Redesigning a nanobody against a Vibrio acetyltransferase

The starting design is a 120-residue nanobody that finds no well-defined position on its target, a GNAT family acetyltransferase from Vibrio. All structures and changes in binding described here are computed, and none has been checked by experiment.

Target sequence: MLIRTEAPADILFIKQLLSSIFSSSEEVSLVTTLRENGRRTLSLVACTDEGEKIGYIMFSPLIVNGEDSHWQVISLVCIDEQYRGQGLATQLVKEGLNSLIEFGYPGCVVADNSSFWQKLGFRHVTLDFSKKLQIFSFNEQPFPQGDLSFGDEFDGLALAQMR

Starting nanobody: QVQLQESGGGLVQAGGSLRLSCAASGSIDDDYISGWYRQAPGKQRELLASIFWGGATYYADSVKDRFTISRDNAKNTVYLQINSLKPEDTAVYYCNSKFFDDDEGLQPYWGQGTQVTVSS

Residues are numbered sequentially along each chain, not by an antibody scheme. Replacements are always in the nanobody, and each mutant is built from and compared with the incumbent, the best design so far.

Phe52Trp + Gly55His, both in the CDR2 loop, is predicted to boost binding greatly. The nanobody now takes a definite position, with its Trp52 against target Ile101, Phe136, Phe138 and Asn139 and hydrogen-bonded to Asn139. Tryptophan plausibly suits this patch because it combines a broad hydrophobic face with a hydrogen-bond donor that the phenylalanine ring lacks. Nanobody His55 only grazes target Glu102. The contacts point toward Trp52, but the two effects are not separated, and both replacements pass into the new incumbent.

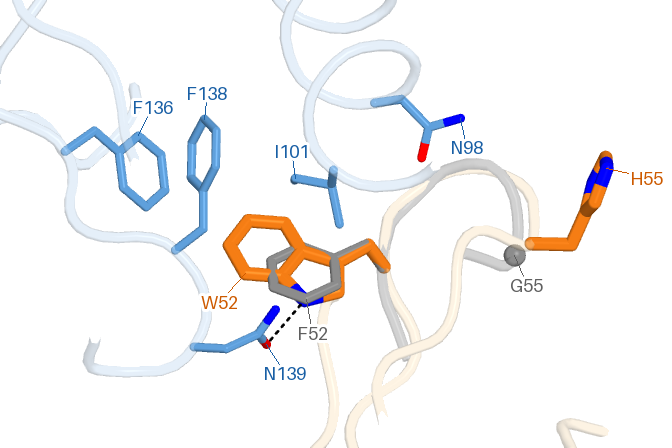
Phe52Trp + Gly55His, with old side chains in gray, new ones in orange, and target Asn98, Ile101, Phe136, Phe138 and Asn139 in blue. The close-ups each come from a single predicted structure, whose polar contacts are dashed; the text counts only contacts that most of the models share.

Phe100Asp + Leu106Ala, in CDR3, is predicted to be strongly deleterious. In the incumbent, Phe100 brushes target Lys119, while Leu106 rests on target Leu120 and shares a main-chain hydrogen bond with Lys119. The mutant cannot be placed reliably. Removing two hydrophobic side chains and adding a charge probably leaves the loop poorly matched to the surface around target Leu120.

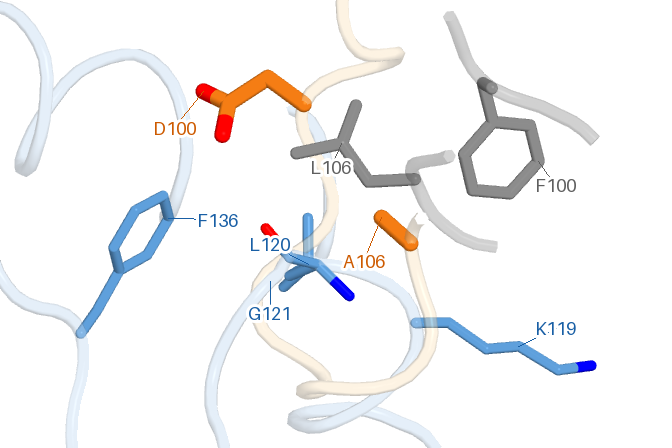
Phe100Asp + Leu106Ala, overlaid on the incumbent's pose, near target Lys119, Leu120 and Phe136.

Trp53Leu + His55Tyr + Leu106Ser ranks far worse. The incumbent's Trp53, in CDR2, lies against Lys94 and Leu97 on a target helix. Leucine offers less surface there, and serine at nanobody position 106 gives up the hydrophobic side chain that meets target Leu120. Either loss could explain why the mutant has no settled position, and a contribution from the new tyrosine cannot be excluded.

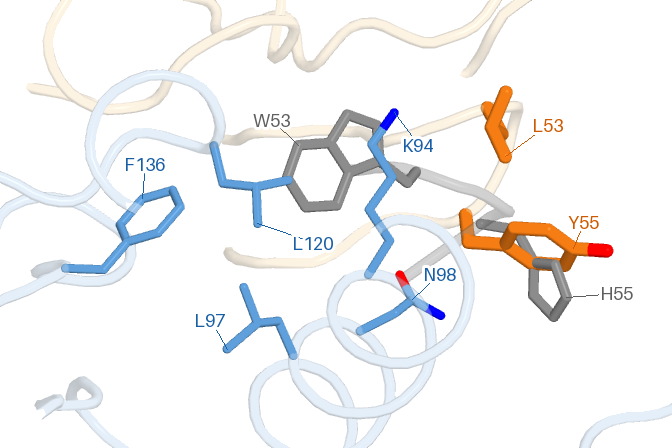
Trp53Leu + His55Tyr, overlaid on the incumbent's pose, near target Lys94, Leu97 and Asn98.

Thr57Asp + Gly105Pro is expected to reduce affinity sharply. Nanobody Thr57, in CDR2, has no consistent partner, and Gly105, in CDR3, only skims target Lys119, so their contacts do not explain why a defined binding mode disappears. Proline may restrict the loop's backbone, or the added charge may be unwelcome.

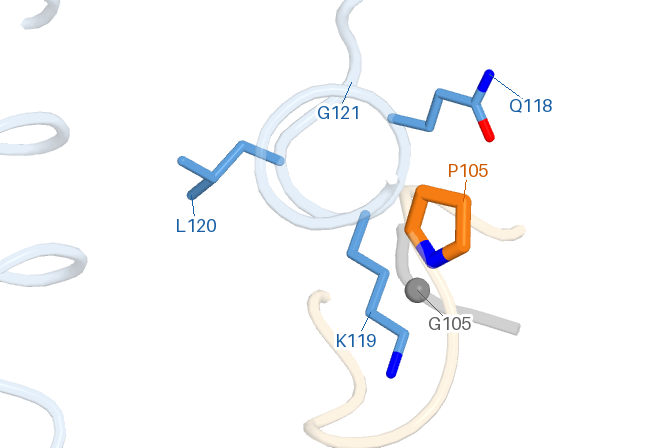
Gly105Pro, overlaid on the incumbent's pose, beside target Gln118, Lys119, Leu120 and Gly121.

The Ser50Leu + Gly105Ile mutant is predicted to bind much worse. Its Ile105 makes fuller contact with target Lys119 than glycine does, but its Leu50, in CDR2, loses the serine's hydrogen bond to target Asn139. Nanobody Trp52 also lets go of Asn139, and Trp53 leaves target Leu97. The disturbance to CDR2 appears to outweigh any gain in CDR3.

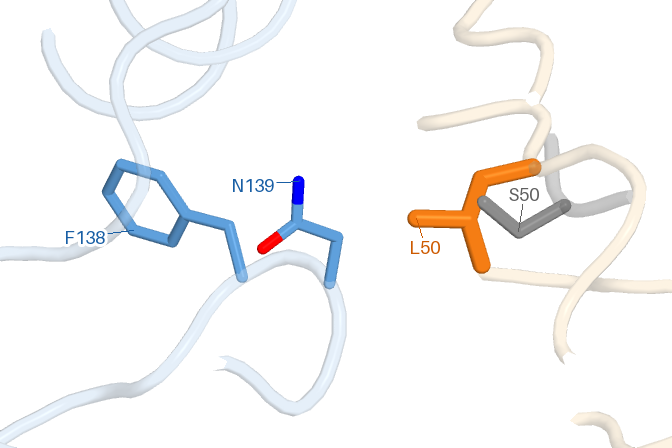
Ser50Leu beside target Phe138 and Asn139.

Asp102Ile + Asp103Thr + Leu106Pro, all in CDR3, is predicted to diminish binding. The first two positions stay in marginal contact with target Lys119. Nanobody Pro106 leans on Lys119 but loses both the main-chain hydrogen bond to it and the contact with target Leu120. Proline has no backbone NH to donate, which may account for the missing bond. In the nanobody framework, Tyr37 also stops resting on target Glu140.

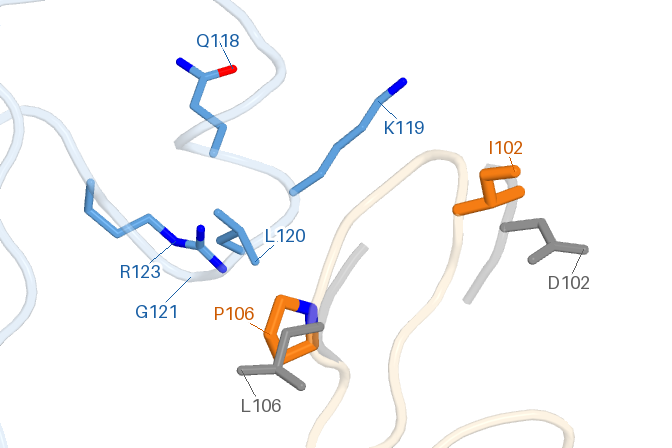
Leu106Pro + Asp102Ile near target Gln118, Lys119, Leu120 and Arg123.

Ser34Ala + Gly105Trp is expected to enhance affinity greatly. Where glycine hardly reaches the target, nanobody Trp105 spreads across the target's helical residues Ser115, Gln118 and Lys119. A flat ring can lie along the carbon portions of such polar side chains, which may be why it suits this surface. Nanobody Phe100 also settles against target Lys94 and Leu120. Position 34, in CDR1, has no persistent contact before or after, though an indirect effect is possible. Both replacements are carried forward.

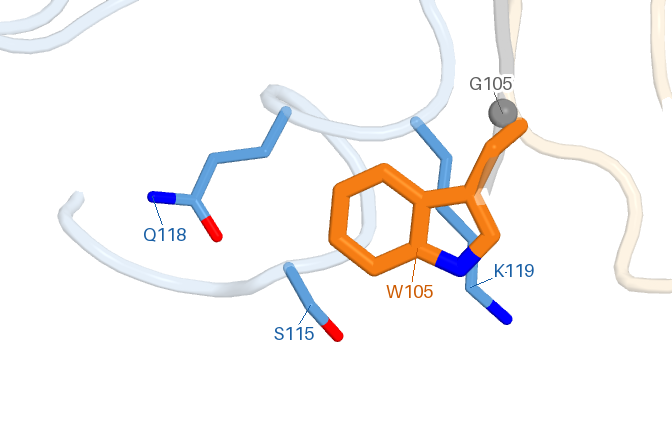
Gly105Trp beside target Ser115, Gln118 and Lys119.

Gly54Thr + Phe100Met ranks far worse than this new incumbent. The backbone of nanobody Gly54, in CDR2, hydrogen-bonds to target Asn98, whereas threonine makes no lasting contact. Nanobody Met100 gives up the phenylalanine's hold on target Lys94 and Leu120 and merely brushes Lys119, while Trp105 slips off target Ser115. Both loops lose contacts, so neither replacement can be blamed alone.

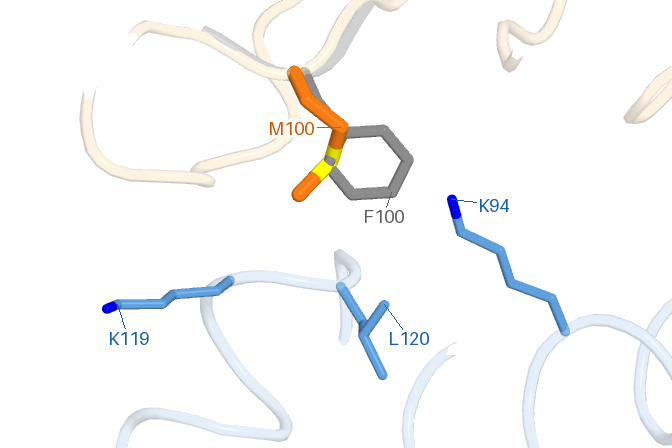
Phe100Met near target Lys94, Lys119 and Leu120.

Trp52Phe + Glu104Tyr is predicted to be highly deleterious. Of the tryptophan's target partners, Phe52 keeps only Ile101, and the hydrogen bond to Asn139 is gone. In CDR3, Tyr104 loses the glutamate's faint contact with target Lys119, Phe100 shifts from target Lys94 to Lys119, and Trp105 leaves target Ser115 and Gln118. New contacts from nanobody Trp53 to target Phe136 and from Ala56 to target Asn98 apparently cannot compensate.

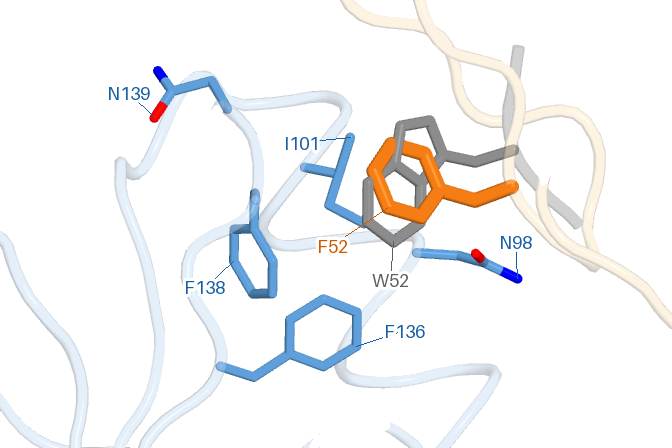
Trp52Phe near target Ile101, Phe136, Phe138 and Asn139.

With Trp52Phe + Trp53Phe + Glu104Pro, the nanobody is predicted to bind far worse. It shifts on the target but retains much of its hydrophobic contact: Phe52 meets target Ile101, Phe136 and Phe138, and Phe53 meets target Lys94, Leu97 and Phe136. However, nanobody positions 50 and 52 both lose their hydrogen bonds to target Asn139. In CDR3, Pro104 only grazes target Gln118 and Arg123, and the loop's contacts with target Lys94 and Ser115 lapse. This suggests that covering the hydrophobic patch is not enough.

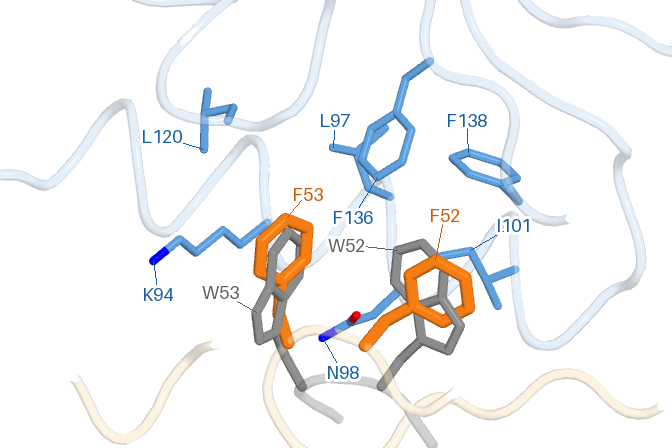
Trp52Phe + Trp53Phe among target Lys94, Leu97, Ile101, Phe136 and Phe138.

Trp52Phe + Tyr58Pro is expected to reduce affinity severely. In the incumbent, both of these CDR2 residues lie against target Asn139, and without them no dependable placement emerges. Proline may distort the backbone as well as removing an aromatic ring. Every mutant that restores Phe52 fares badly, which is consistent with a need for tryptophan, although each carries other replacements too.

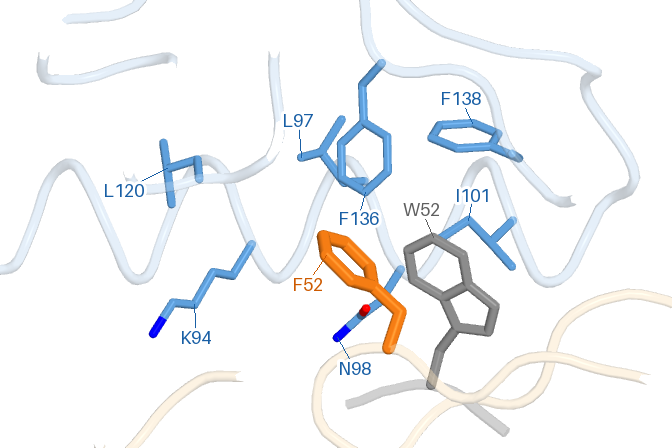
Trp52Phe with target Leu97, Asn98, Ile101, Phe136 and Phe138.

Tyr58Ser + Phe100Glu + Glu104Tyr is predicted to diminish binding greatly. Nanobody Glu100 forms a salt bridge with target Lys94, replacing the ring's contact with Lys94 and Leu120. The small Ser58 scarcely reaches target Asn139, and nanobody Trp52 loses both its contact and its hydrogen bond there. Tyr104 stays at the fringe of target Lys119. An exposed salt bridge competes with water, and here it seems not to repay the losses, even with added CDR2 contacts to target Asn98 and Phe136.

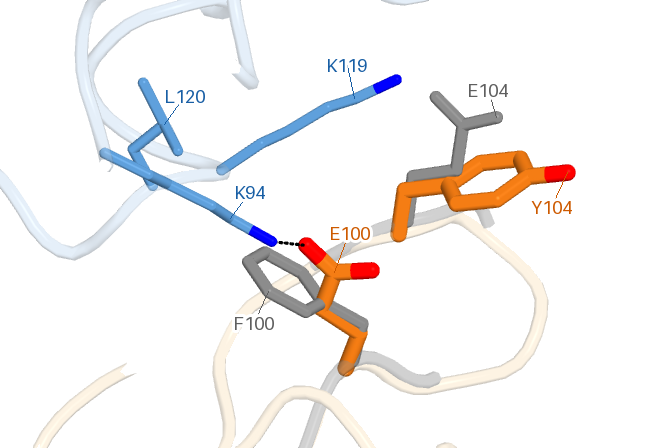
Phe100Glu + Glu104Tyr near target Lys94, Lys119 and Leu120.

The Gly54Thr + Phe100Trp mutant ranks much worse. Its Trp100 preserves the contacts with target Lys94 and Leu120, while Thr54 again loses the backbone hydrogen bond to target Asn98. Suspicion therefore falls on Gly54Thr, since glycine permits turn geometries that a branched residue resists. The larger ring could still carry a cost of its own.

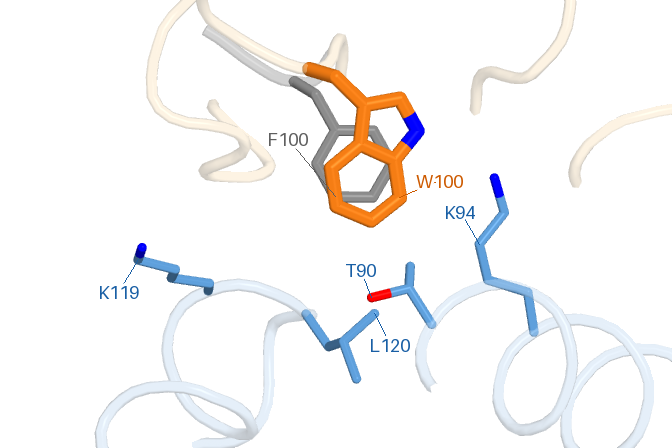
Phe100Trp near target Thr90, Lys94, Lys119 and Leu120.

Ser50Leu + Leu106Glu is predicted to be severely deleterious. Leucine removes the hydroxyl available to target Asn139, and glutamate puts a charge where the incumbent has a hydrophobic contact with target Leu120. The mutant has no clear binding position, plausibly because a polar site and a nonpolar site each receive the opposite chemistry.

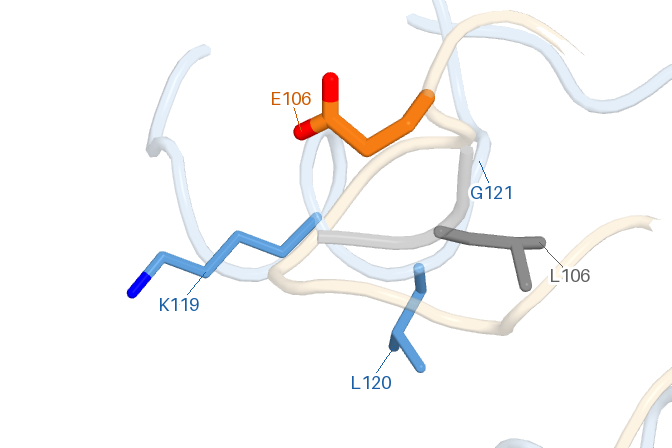
Leu106Glu, overlaid on the incumbent's pose, beside target Lys119, Leu120 and Gly121.

Glu104Gln + Trp105Ser is expected to reduce affinity. Nanobody Gln104 skims target Lys119 just as glutamate does. Ser105 still meets Lys119 but no longer spans target Ser115 and Gln118. The lost coverage is the likelier cause, supporting the idea that a broad side chain is useful on this helix.

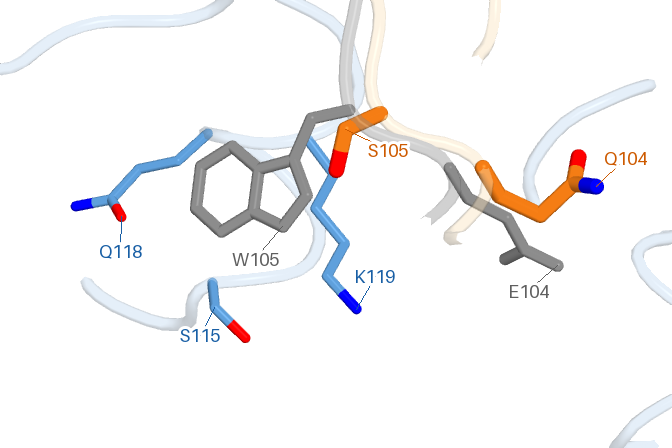
Trp105Ser + Glu104Gln beside target Ser115, Gln118 and Lys119.

Ser50Asn + Trp53Arg ranks far worse. The incumbent's Ser50 hydrogen-bonds to target Asn139 and its Trp53 covers target Lys94 and Leu97, but the mutant settles into no definite position. Asparagine, though polar, may be too large for the serine's place, and arginine would bring a positive charge next to a target lysine while removing an aromatic face.

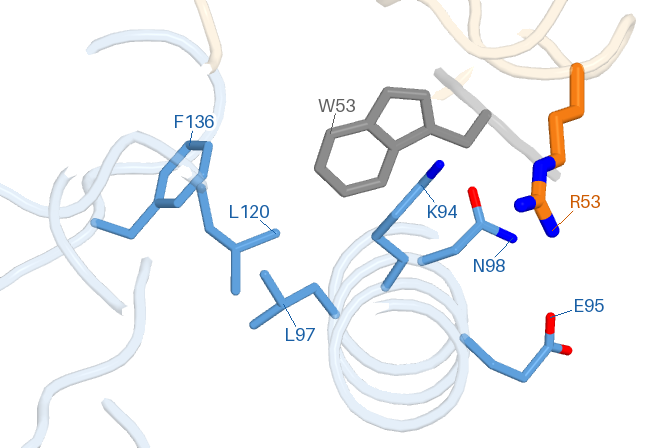
Trp53Arg, overlaid on the incumbent's pose, near target Lys94, Glu95, Leu97 and Asn98.

His55Gly + Lys98Arg + Asp102Glu is predicted to be beneficial. The incumbent's His55 lightly touches target Asn98, whereas the restored glycine hydrogen-bonds to it through the backbone. Nanobody Trp53 also gains a hydrogen bond to the main chain of target Lys94, so a more flexible turn may seat CDR2 better. In CDR3, Arg98 just reaches target Phe136, where lysine has no regular contact, and position 102 remains without a partner. All three replacements enter the incumbent, with their individual shares unresolved. As His55 shows, a residue that arrives in a favorable pair need not be essential.

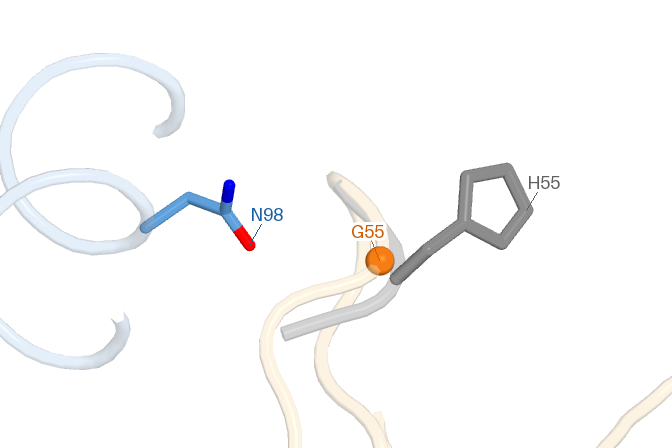
His55Gly beside target Asn98.

Trp53Phe + Ala56Gly, both in CDR2, is predicted to diminish binding sharply. Nanobody Phe53 still lies against target Lys94 but loses the hydrogen bond to its main chain and the contact with target Leu97. Nanobody Gly56 keeps its backbone bond to target Asn98 but, lacking the alanine's methyl group, no longer rests on Asn98, Ile101 and Glu102. The nanobody shifts, its Gly54 and Gly55 lose their bonds to target Asn98, and its framework Leu47 leaves target Glu140. The two replaced side chains may help hold the turn in register with the helix.

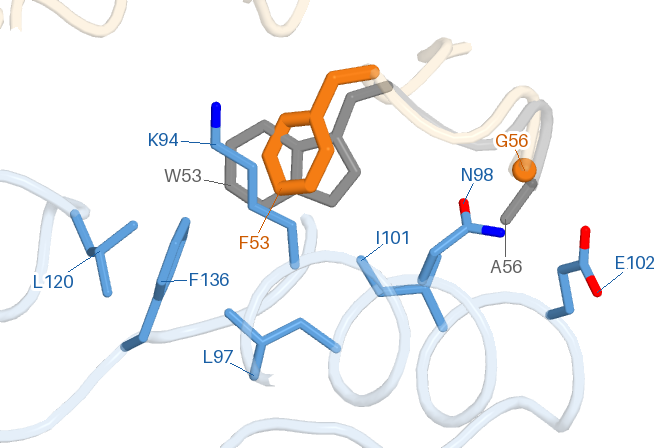
Trp53Phe + Ala56Gly near target Lys94, Leu97, Asn98, Ile101 and Glu102.

The best design overall is the last incumbent, which is predicted to bind far better than the start and has a confidently modelled interface. It carries Ser34Ala + Phe52Trp + Lys98Arg + Asp102Glu + Gly105Trp, with position 55 back to its original glycine.

Final nanobody: QVQLQESGGGLVQAGGSLRLSCAASGSIDDDYIAGWYRQAPGKQRELLASIWWGGATYYADSVKDRFTISRDNAKNTVYLQINSLKPEDTAVYYCNSRFFDEDEWLQPYWGQGTQVTVSS

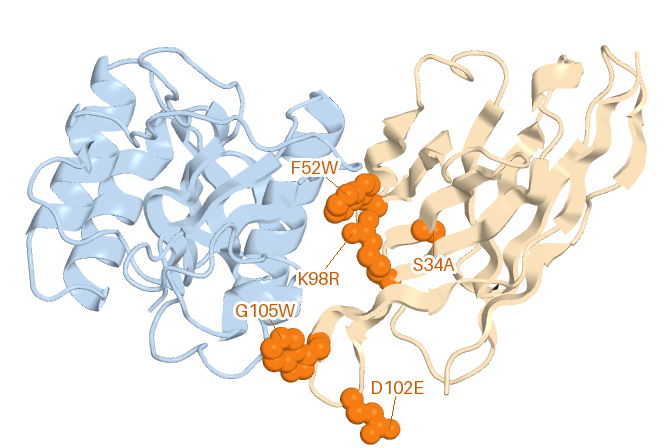
The final complex, with the target in pale blue, the nanobody in pale orange, and side chains that differ from the start as orange spheres.

Against this target, the predictions favor two tryptophans in CDR2. Trp52 covers target Ile101, Phe136 and Phe138 and hydrogen-bonds to target Asn139, which is also met by the nanobody's small polar Ser50 and aromatic Tyr58. Trp53 lies on target Lys94 and Leu97, followed by a compact turn of Gly54, Gly55 and Ala56 that offers its backbone to target Asn98. In CDR3, they favor Phe100 and a hydrophobic Leu106 against target Leu120, with a broad ring at position 105 across target Ser115, Gln118 and Lys119.

They disfavor designs that shrink the tryptophans, enlarge nanobody positions 50 or 54, put charges at 53, 100 or 106, or introduce proline at the interface. Because replacements are always tested in groups, these preferences are inferences, but together they point to large rings on the target's carbon-rich surfaces, with the hydrogen bonds to its Asn98 and Asn139 kept intact.